Shaping a minibinder to the tail protein of Pogseptimavirus

The site on the Pogseptimavirus tail protein poses a problem of mixed chemistry. It offers a strand edge whose backbone can accept a partner strand, beside hydrophobic side chains interspersed with acidic and basic ones. A binder must cover the greasy surface without leaving polar groups unsatisfied. All structures and binding outcomes here come from prediction, and none has been measured.

The target sequence is MSVLDQKTYDIILEEGADFGLRLRLKETELQCTQHPVTGNDENCVEVETPINLTYQEFTGSIADSLEDSATDIGSFTFQKTDAVNGVVDMSLGRAEVTAMLPYAQPTRDKYSPRIRFLGYYDVLVRDTQSDVVTRIMQGKVYFSDGVV

The starting binder, 76 residues long, is MKKKKKIKKIKIEIEGYYDFGKKEISEEELKKIIEELKKFFNFKKIVMKNIGGKPVIIFPIEIEFEKEEEEEEEEN

Folding the sequences together gives this model.
Amino acid sequence: MSVLDQKTYDIILEEGADFGLRLRLKETELQCTQHPVTGNDENCVEVETPINLTYQEFTGSIADSLEDSATDIGSFTFQKTDAVNGVVDMSLGRAEVTAMLPYAQPTRDKYSPRIRFLGYYDVLVRDTQSDVVTRIMQGKVYFSDGVV
Amino acid sequence: MKKKKKIKKIKIEIEGYYDFGKKEISEEELKKIIEELKKFFNFKKIVMKNIGGKPVIIFPIEIEFEKEEEEEEEEN
């Protein structure tokens, strides 16, 4: 079981606005040289490498609960704007955001005069070569009332 | 030789935005939205831009987590 709590990022949708996240995915790895006699790690540096998204397919949805019977509220659109360099855009258009308004309810866990609770989301990535599915993001979705 | 688990870290650098499109929205309204975002998410940096006469709010976020993978240790 991976450490899922470290993948948590809550989002707020703003009524009347397009919402988007540009995601740049990278792997980091500690690279060391080996001492020729002892085999001990030496001169370690952290290297960042973009993740090639060519064979990665993204999905993400919002639901009103974490249970199997949850109502689907909506789905994010994903566009791999630079797949080779790990860039994918995750978005909702303002019409889609407005359509979610009926599902928004008063928050129970955070106080705010303008912010309501909408539901839960996750982002899943399927490797099309291995068919392995990984959850890379999850969290709560809040809805901010617009001034107009 | 035994398999050696290799822990890789995944970093997601995020640039978020709200684009109000053709909607007329005042600087005061935008400031209220930004203050709510700062309180709720504890953002450190938010930038307002006017792009082609359209207001856009831009904010950076970074998420990092570890992904366990099994890899065979290379032996020569």

In the starting model, the binder's first strand pairs with the target, flanked by contacts from its helix and third strand. Each round makes substitutions in the reference, the best design up to that point, and is judged against it.

Round 1 makes Phe40Gly in the helix, removing a ring that lies against target Ile12, Lys110, Ile115 and Tyr142. Should the binder carry it, predicted affinity rises, and the variant becomes the reference. The glycine backbone hydrogen-bonds to target Lys110, suggesting that a close approach is worth more here than bulk.

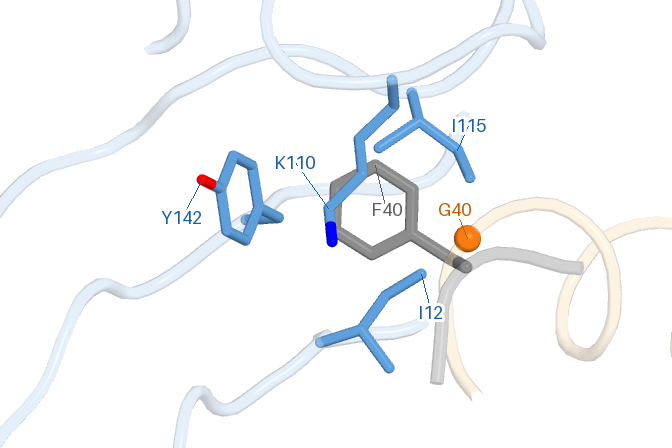
Phe40Gly beside target Ile12, Lys110, Ile115 and Tyr142, with the old side chain gray, the new orange and target residues blue. Dashes in these pictures mark polar contacts in a single prediction; the text goes by what most predictions agree on, which may be fewer bonds.

Round 2 tries Tyr17Ala/Phe20Arg in the first strand, where the tyrosine touches target Phe19 and Gly20, and the phenylalanine target Glu14 and Ala17. The pair makes predicted binding much weaker. Ala17 keeps only its backbone pairing, and although Arg20 forms a salt bridge to target Glu14, this apparently cannot make up for the lost aromatic packing.

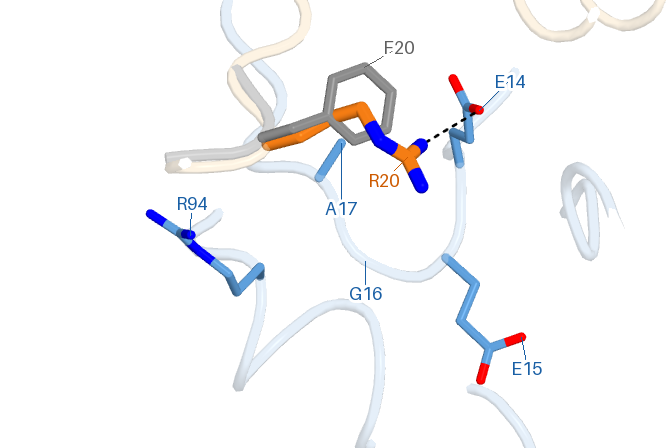
Phe20Arg near target Glu14, Ala17 and Arg94.

Round 3 introduces Lys9Arg/Glu13Asp, at positions whose backbones pair with target Thr28 and Arg24; Glu13 also bridges to target Lys26. Once both are in the sequence, computed affinity is higher, and they are carried forward. Those bonds persist, and binder Glu66 newly pairs with target Leu4, but the contacts do not reveal which substitution helps.

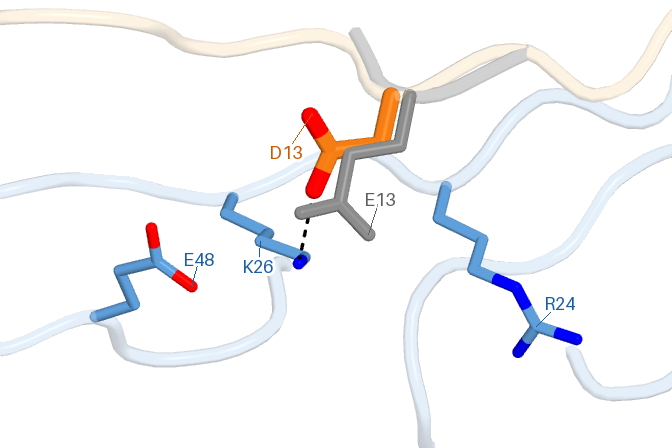
Glu13Asp near target Arg24, Lys26 and Glu48.

Round 4 combines Phe20Arg/Gly40Ser, replacing the ring against target Glu14, Gly16 and Ala17 and the glycine bonded to target Lys110. In this variant, the modelled interaction is greatly weakened. Arg20 again bridges to target Glu14, while Ser40 loses the hydrogen bond. Suspicion falls on Arg20 a second time, though it is never tested alone.

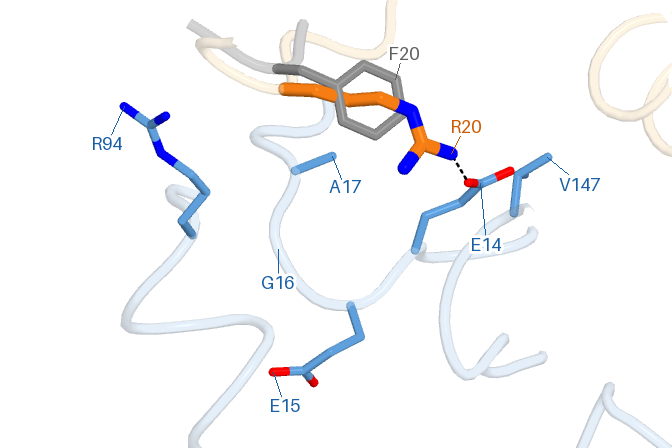
Phe20Arg near target Glu14, Gly16, Ala17 and Arg94.

Round 5 makes Lys11Asn/Glu36Gln. The strand lysine forms a salt bridge to target Glu48, while the helix glutamate hydrogen-bonds to target Ser112 and touches Arg114. With both substitutions, expected affinity falls sharply. Asn11 gains a hydrogen bond to target Thr28, but the salt bridge and the Ser112 bond disappear, and either loss may matter.

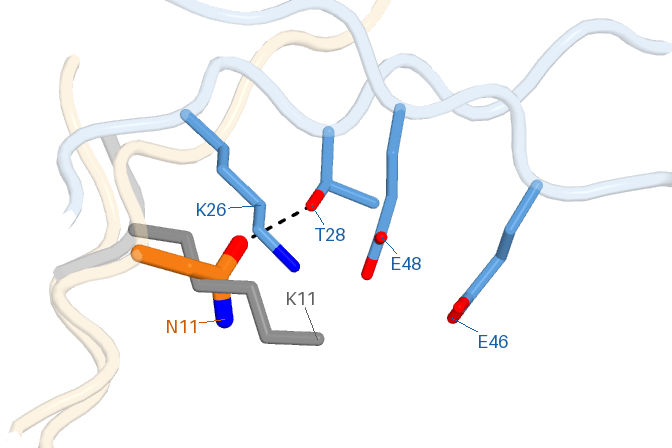
Lys11Asn near target Lys26, Thr28, Glu46 and Glu48.

Round 6 revisits those residues with Lys11Arg/Glu36Leu. This makes predicted binding far weaker, and no reliable bound arrangement emerges. Keeping a positive charge at position 11 is evidently insufficient, at least when position 36 turns hydrophobic.

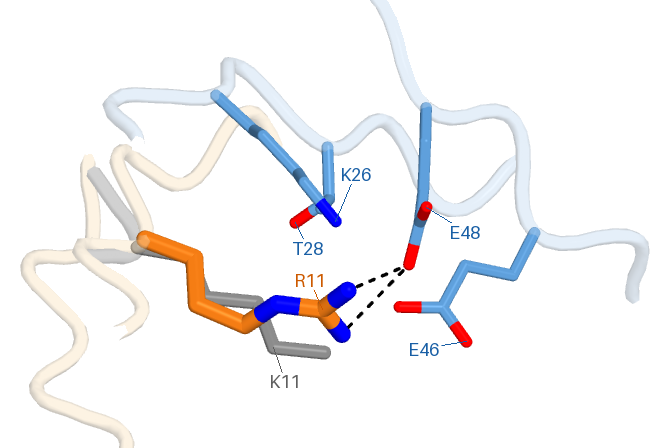
Lys11Arg near target Lys26, Thr28, Glu46 and Glu48.

Round 7 brings Ile63Leu/Phe65Met/Glu68Arg to the third strand. Ile63 touches target Tyr9 and Met137, Phe65 target Val3 and Ile136, and Glu68 pairs with target Ser2. Once these are in place, predicted affinity is lower. Leu63 keeps its partners and Met65 still reaches target Ile136, but backbone bonds to target Ser2 and Leu4 vanish, perhaps loosening this end.

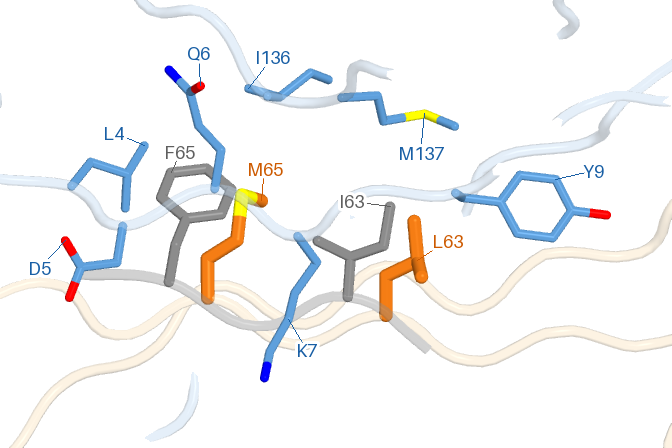
Phe65Met and Ile63Leu near target Lys7, Tyr9, Ile136 and Met137.

Round 8 tests Gly21Glu, at a loop residue that only grazes target Arg94. In this variant, the computed interaction is weakened, despite a new salt bridge to that arginine. An exposed ion pair may earn too little to repay the loss of glycine's flexibility in this setting, and binder Glu66 also parts from target Leu4.

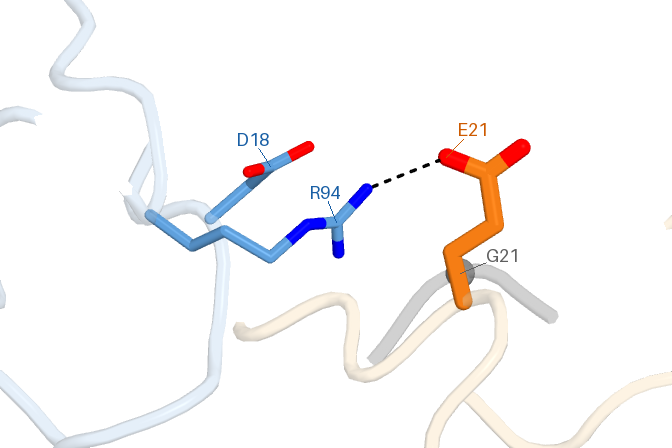
Gly21Glu near target Asp18 and Arg94.

Round 9 tries Glu62Tyr/Glu66Gly/Glu68Thr. Glu62 has no persistent partner, whereas the other two pair with the backbone of target Leu4 and Ser2. Should the binder carry all three, predicted affinity drops steeply. Both pairings go and Tyr62 adds no lasting contact, possibly because glycine, a poor strand former, lets the strand fray.

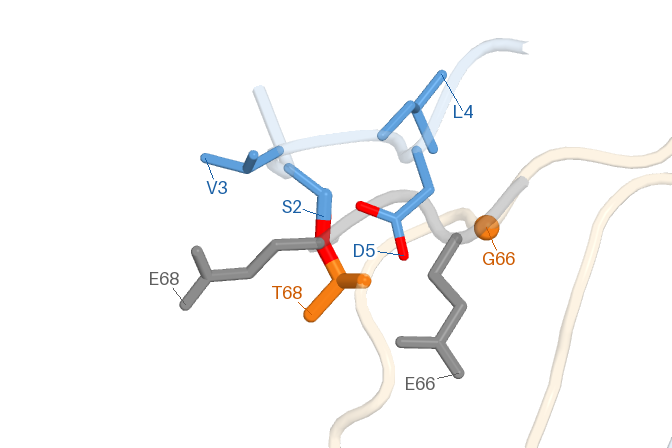
Glu66Gly and Glu68Thr near target Ser2, Val3 and Leu4.

Round 10 makes Ile10Leu/Asp19Glu/Glu29Asp. Ile10 touches target Ile51, Glu29 touches target Val148, and Asp19 sits near the like-charged target Asp18, its backbone bonded to target Arg94. The set makes modelled binding weaker. Leu10 shifts to target Leu25 and Ile136, while Glu19 retains the likely repulsion and loses the Arg94 bond; either change could contribute.

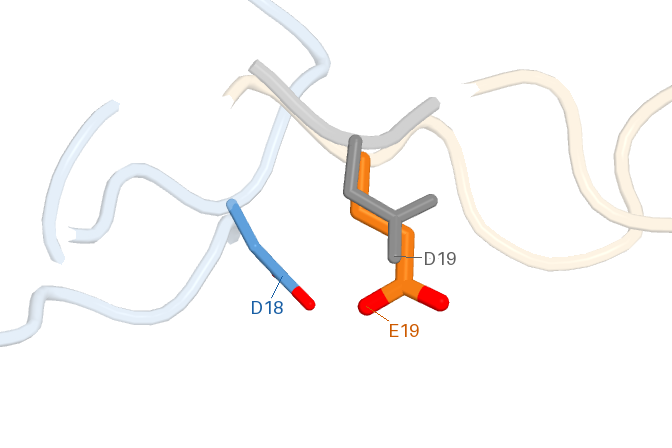
Asp19Glu beside target Asp18.

Round 11 introduces Gly21Tyr/Lys23Trp/Ile25Tyr/Glu68Thr, at three loop positions with little or no target contact and the residue paired with target Ser2. Once these are present, expected affinity is much lower, and the complex cannot be modelled with confidence. Three bulky rings may distort the loop, though no contacts are available to confirm this.

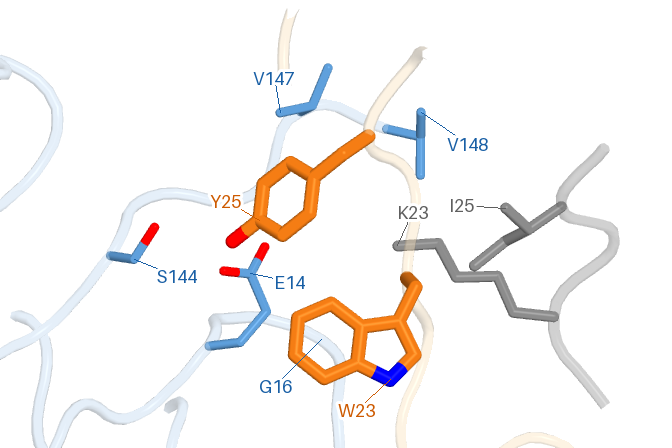
Lys23Trp and Ile25Tyr, laid onto the reference pose, near target Glu14, Ser144, Val147 and Val148.

Round 12 tests Leu37Arg/Phe65Ile/Lys67Ala. Leu37 rests on target Ile12, Phe65 on target Val3 and Ile136, and Lys67 hydrogen-bonds to target Thr134. In this variant, the predicted interaction is greatly weakened. Arg37 bridges to target Glu14, but the Thr134 bond goes, as does binder Gly40's bond to target Lys110. A long charged side chain may unseat the helix.

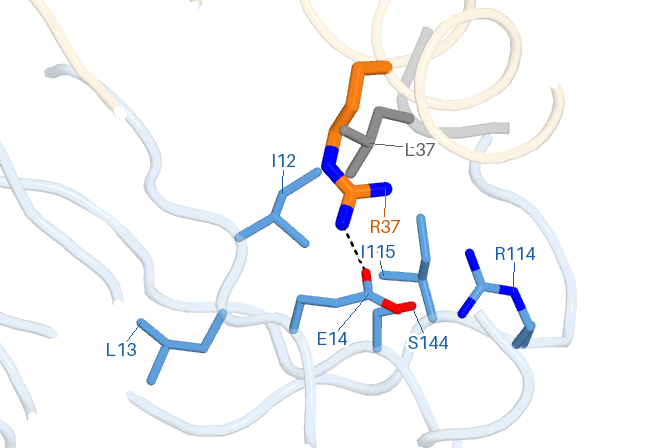
Leu37Arg near target Ile12, Glu14 and Arg114.

Round 13 combines Asp19Leu/Gly21Glu/Leu37Phe/Asn50Arg. The first three old residues lie by target Asp18, Arg94 and Ile12, respectively, while Asn50 has no regular partner. With these substitutions, computed affinity rises, and all four enter the reference. Leu19 keeps the backbone pairing without the repulsion, Phe37 reaches target Glu14 as well as Ile12, and Glu21 bridges to target Arg94. Since Gly21Glu alone was unfavorable, the gain probably depends on its companions, perhaps including removal of the nearby acid at position 19.

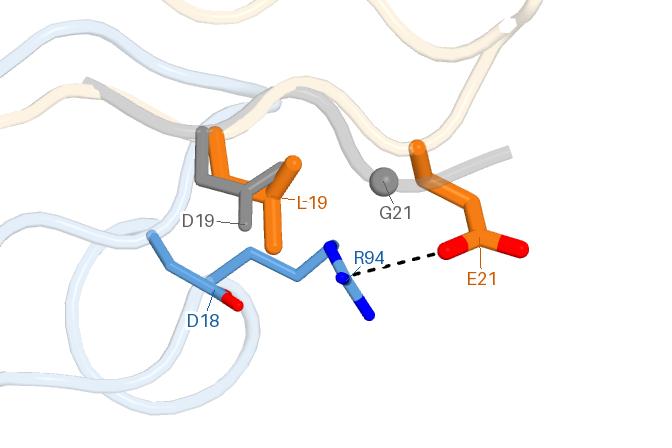
Asp19Leu and Gly21Glu near target Asp18 and Arg94.

Round 14 makes Val47Phe/Lys49Glu/Pro60Tyr in the second and third strands, where none holds a lasting target contact. The trio makes predicted binding stronger and is retained. The new residues also stay clear of the target, so the effect is presumably indirect; replacing proline, for example, could regularize the binder's sheet.

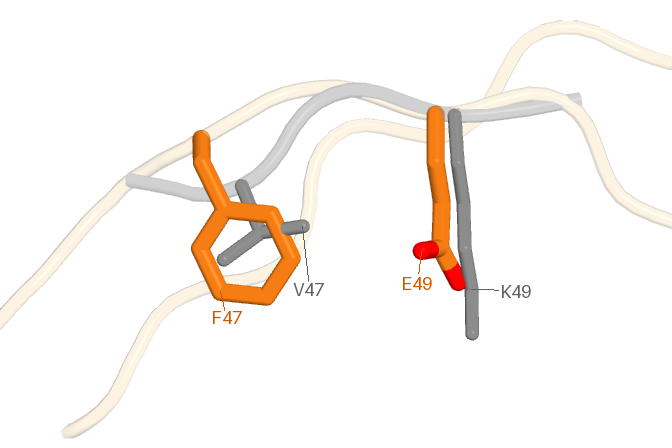
Val47Phe and Lys49Glu, with no target residue close enough to draw.

Round 15 tries Asp13Gly/Tyr18Trp/Phe41Trp/Ile61Phe. Asp13 bridges to target Lys26, Tyr18 and Phe41 nestle around target Ile12, and Ile61 touches target Tyr9. Once all four are in, modelled affinity is far lower. The salt bridge goes, Trp18 loses target Leu13, and Trp41 loses target Lys110, Ile115 and Tyr142, suggesting that the larger rings fit poorly.

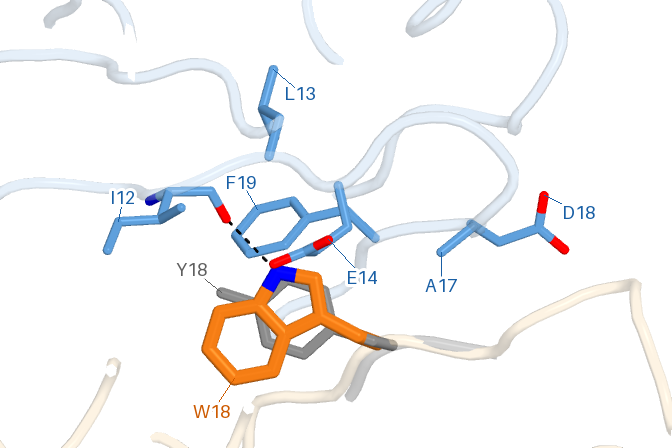
Tyr18Trp near target Ile12, Leu13, Glu14 and Phe19.

Round 16 reverses a loop charge with Lys23Glu, at a position without a regular target partner. The predicted interaction is essentially preserved, and the reference stands. Glutamate finds no partner either, which probably explains the indifference.

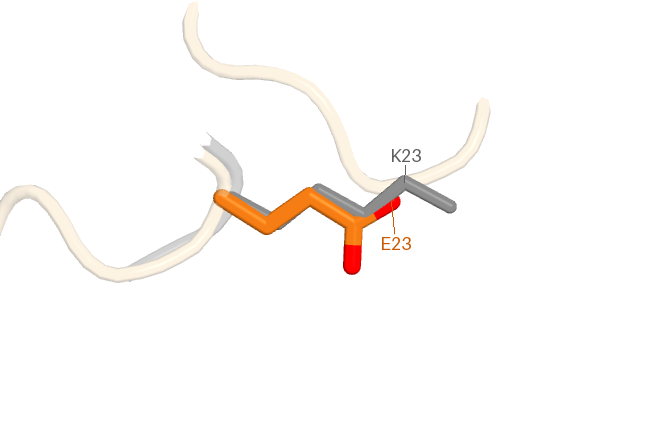
Lys23Glu, with no target residue close enough to draw.

Round 17 introduces Tyr18Leu/Leu19His/Glu21Gln/Phe59Val. Tyr18 hydrogen-bonds to the backbone of target Ile12, Leu19 pairs with target Asp18, Glu21 bridges to target Arg94, and Phe59 touches target Leu21. Should the binder carry these, expected affinity falls. Gln21 trades its salt bridge for a hydrogen bond to target Asp18, while Leu18 and Val59 shed contacts, plausibly leaving the hydrophobic surface underfilled.

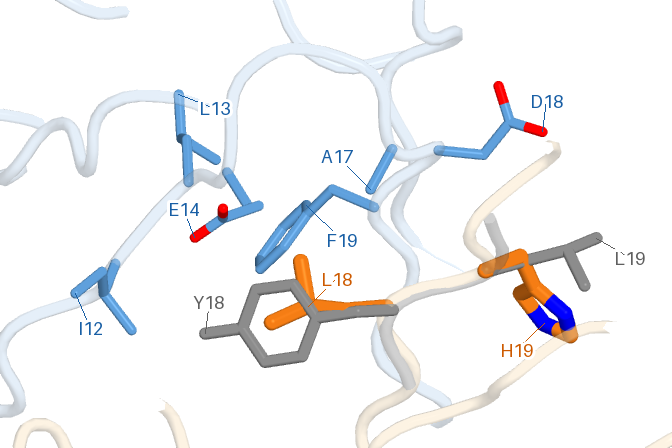
Tyr18Leu and Leu19His near target Ile12, Glu14, Asp18 and Phe19.

Round 18 tests Gly52Asn/Ile61Asp/Glu62Ser, where only Ile61 has a steady partner, target Tyr9. The set makes predicted binding about the same and is not adopted. Asp61 still touches the tyrosine and adds a hydrogen bond, which may offset its lower hydrophobicity.

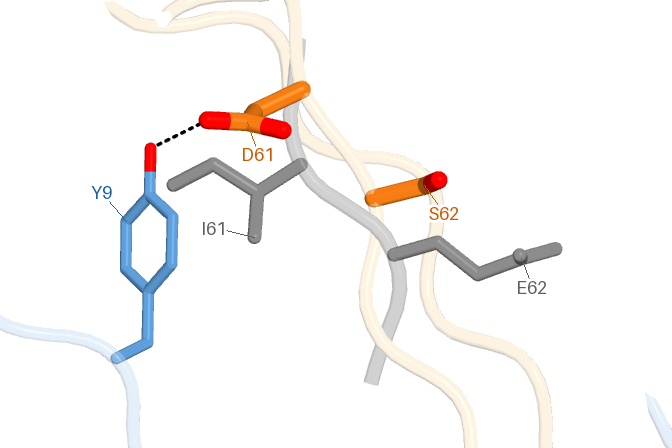
Ile61Asp and Glu62Ser near target Tyr9.

Round 19 makes Lys8Tyr/Lys11Gln/Asp13Glu/Tyr17Arg. The first three old residues form salt bridges to target Glu27, Glu48 and Lys26, and Tyr17 covers target Asp18, Phe19 and Gly20. Once these are in the sequence, computed affinity is much lower, with no dependable bound model. Losing two lysines and a ring is a likelier cause than restoring the original Glu13.

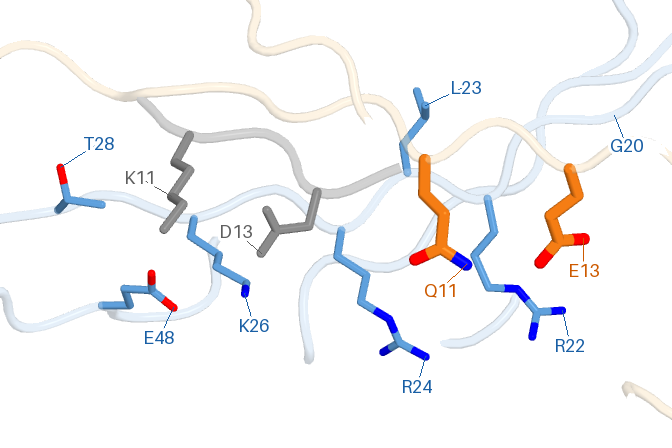
Lys11Gln and Asp13Glu, laid onto the reference pose, near target Arg24, Lys26, Thr28 and Glu48.

The best design is that of round 14, with a confidently modelled interface and far stronger predicted binding than the start. It carries Lys9Arg/Glu13Asp/Asp19Leu/Gly21Glu/Leu37Phe/Phe40Gly/Val47Phe/Lys49Glu/Asn50Arg/Pro60Tyr.

Its sequence is MKKKKKIKRIKIDIEGYYLFEKKEISEEELKKIIEEFKKGFNFKKIFMERIGGKPVIIFYIEIEFEKEEEEEEEEN

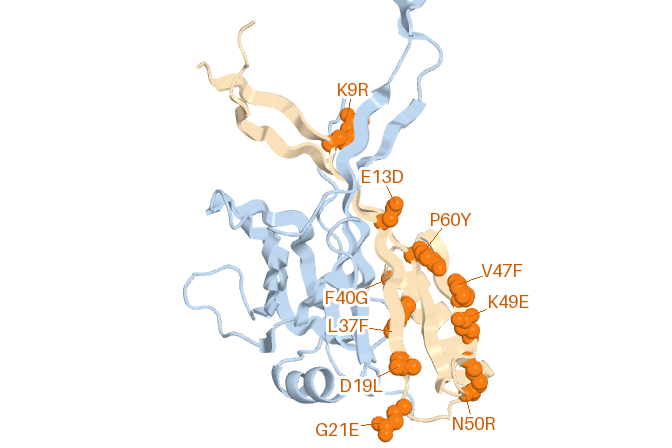
The final complex, with the target pale blue, the binder pale orange and side chains that differ from the start as orange spheres.

The predictions favor a binder whose first strand pairs with the target from Asp18 to Thr28. Along it, binder isoleucines 10, 12 and 14 cover hydrophobic surface, Tyr17, Tyr18 and Phe20 supply rings, and Lys8, Lys11 and Asp13 meet opposite charges, while position 19 appears to suit an uncharged leucine. In and just beyond the helix, the models favor glutamate at 36, phenylalanine at 37 and 41, and glycine at 40. Binder Phe59, Ile63, Phe65 and Lys67 complete the flank, whereas positions 23 and 61 tolerate an acid.

The predictions disfavor arginine at 20 or 37, tryptophan at 18 and 41, replacement of Lys11, and an aromatic-laden loop, although these lessons all rest on combined substitutions. A new salt bridge does not by itself improve the predictions, particularly where it comes at the cost of packing or backbone hydrogen bonds.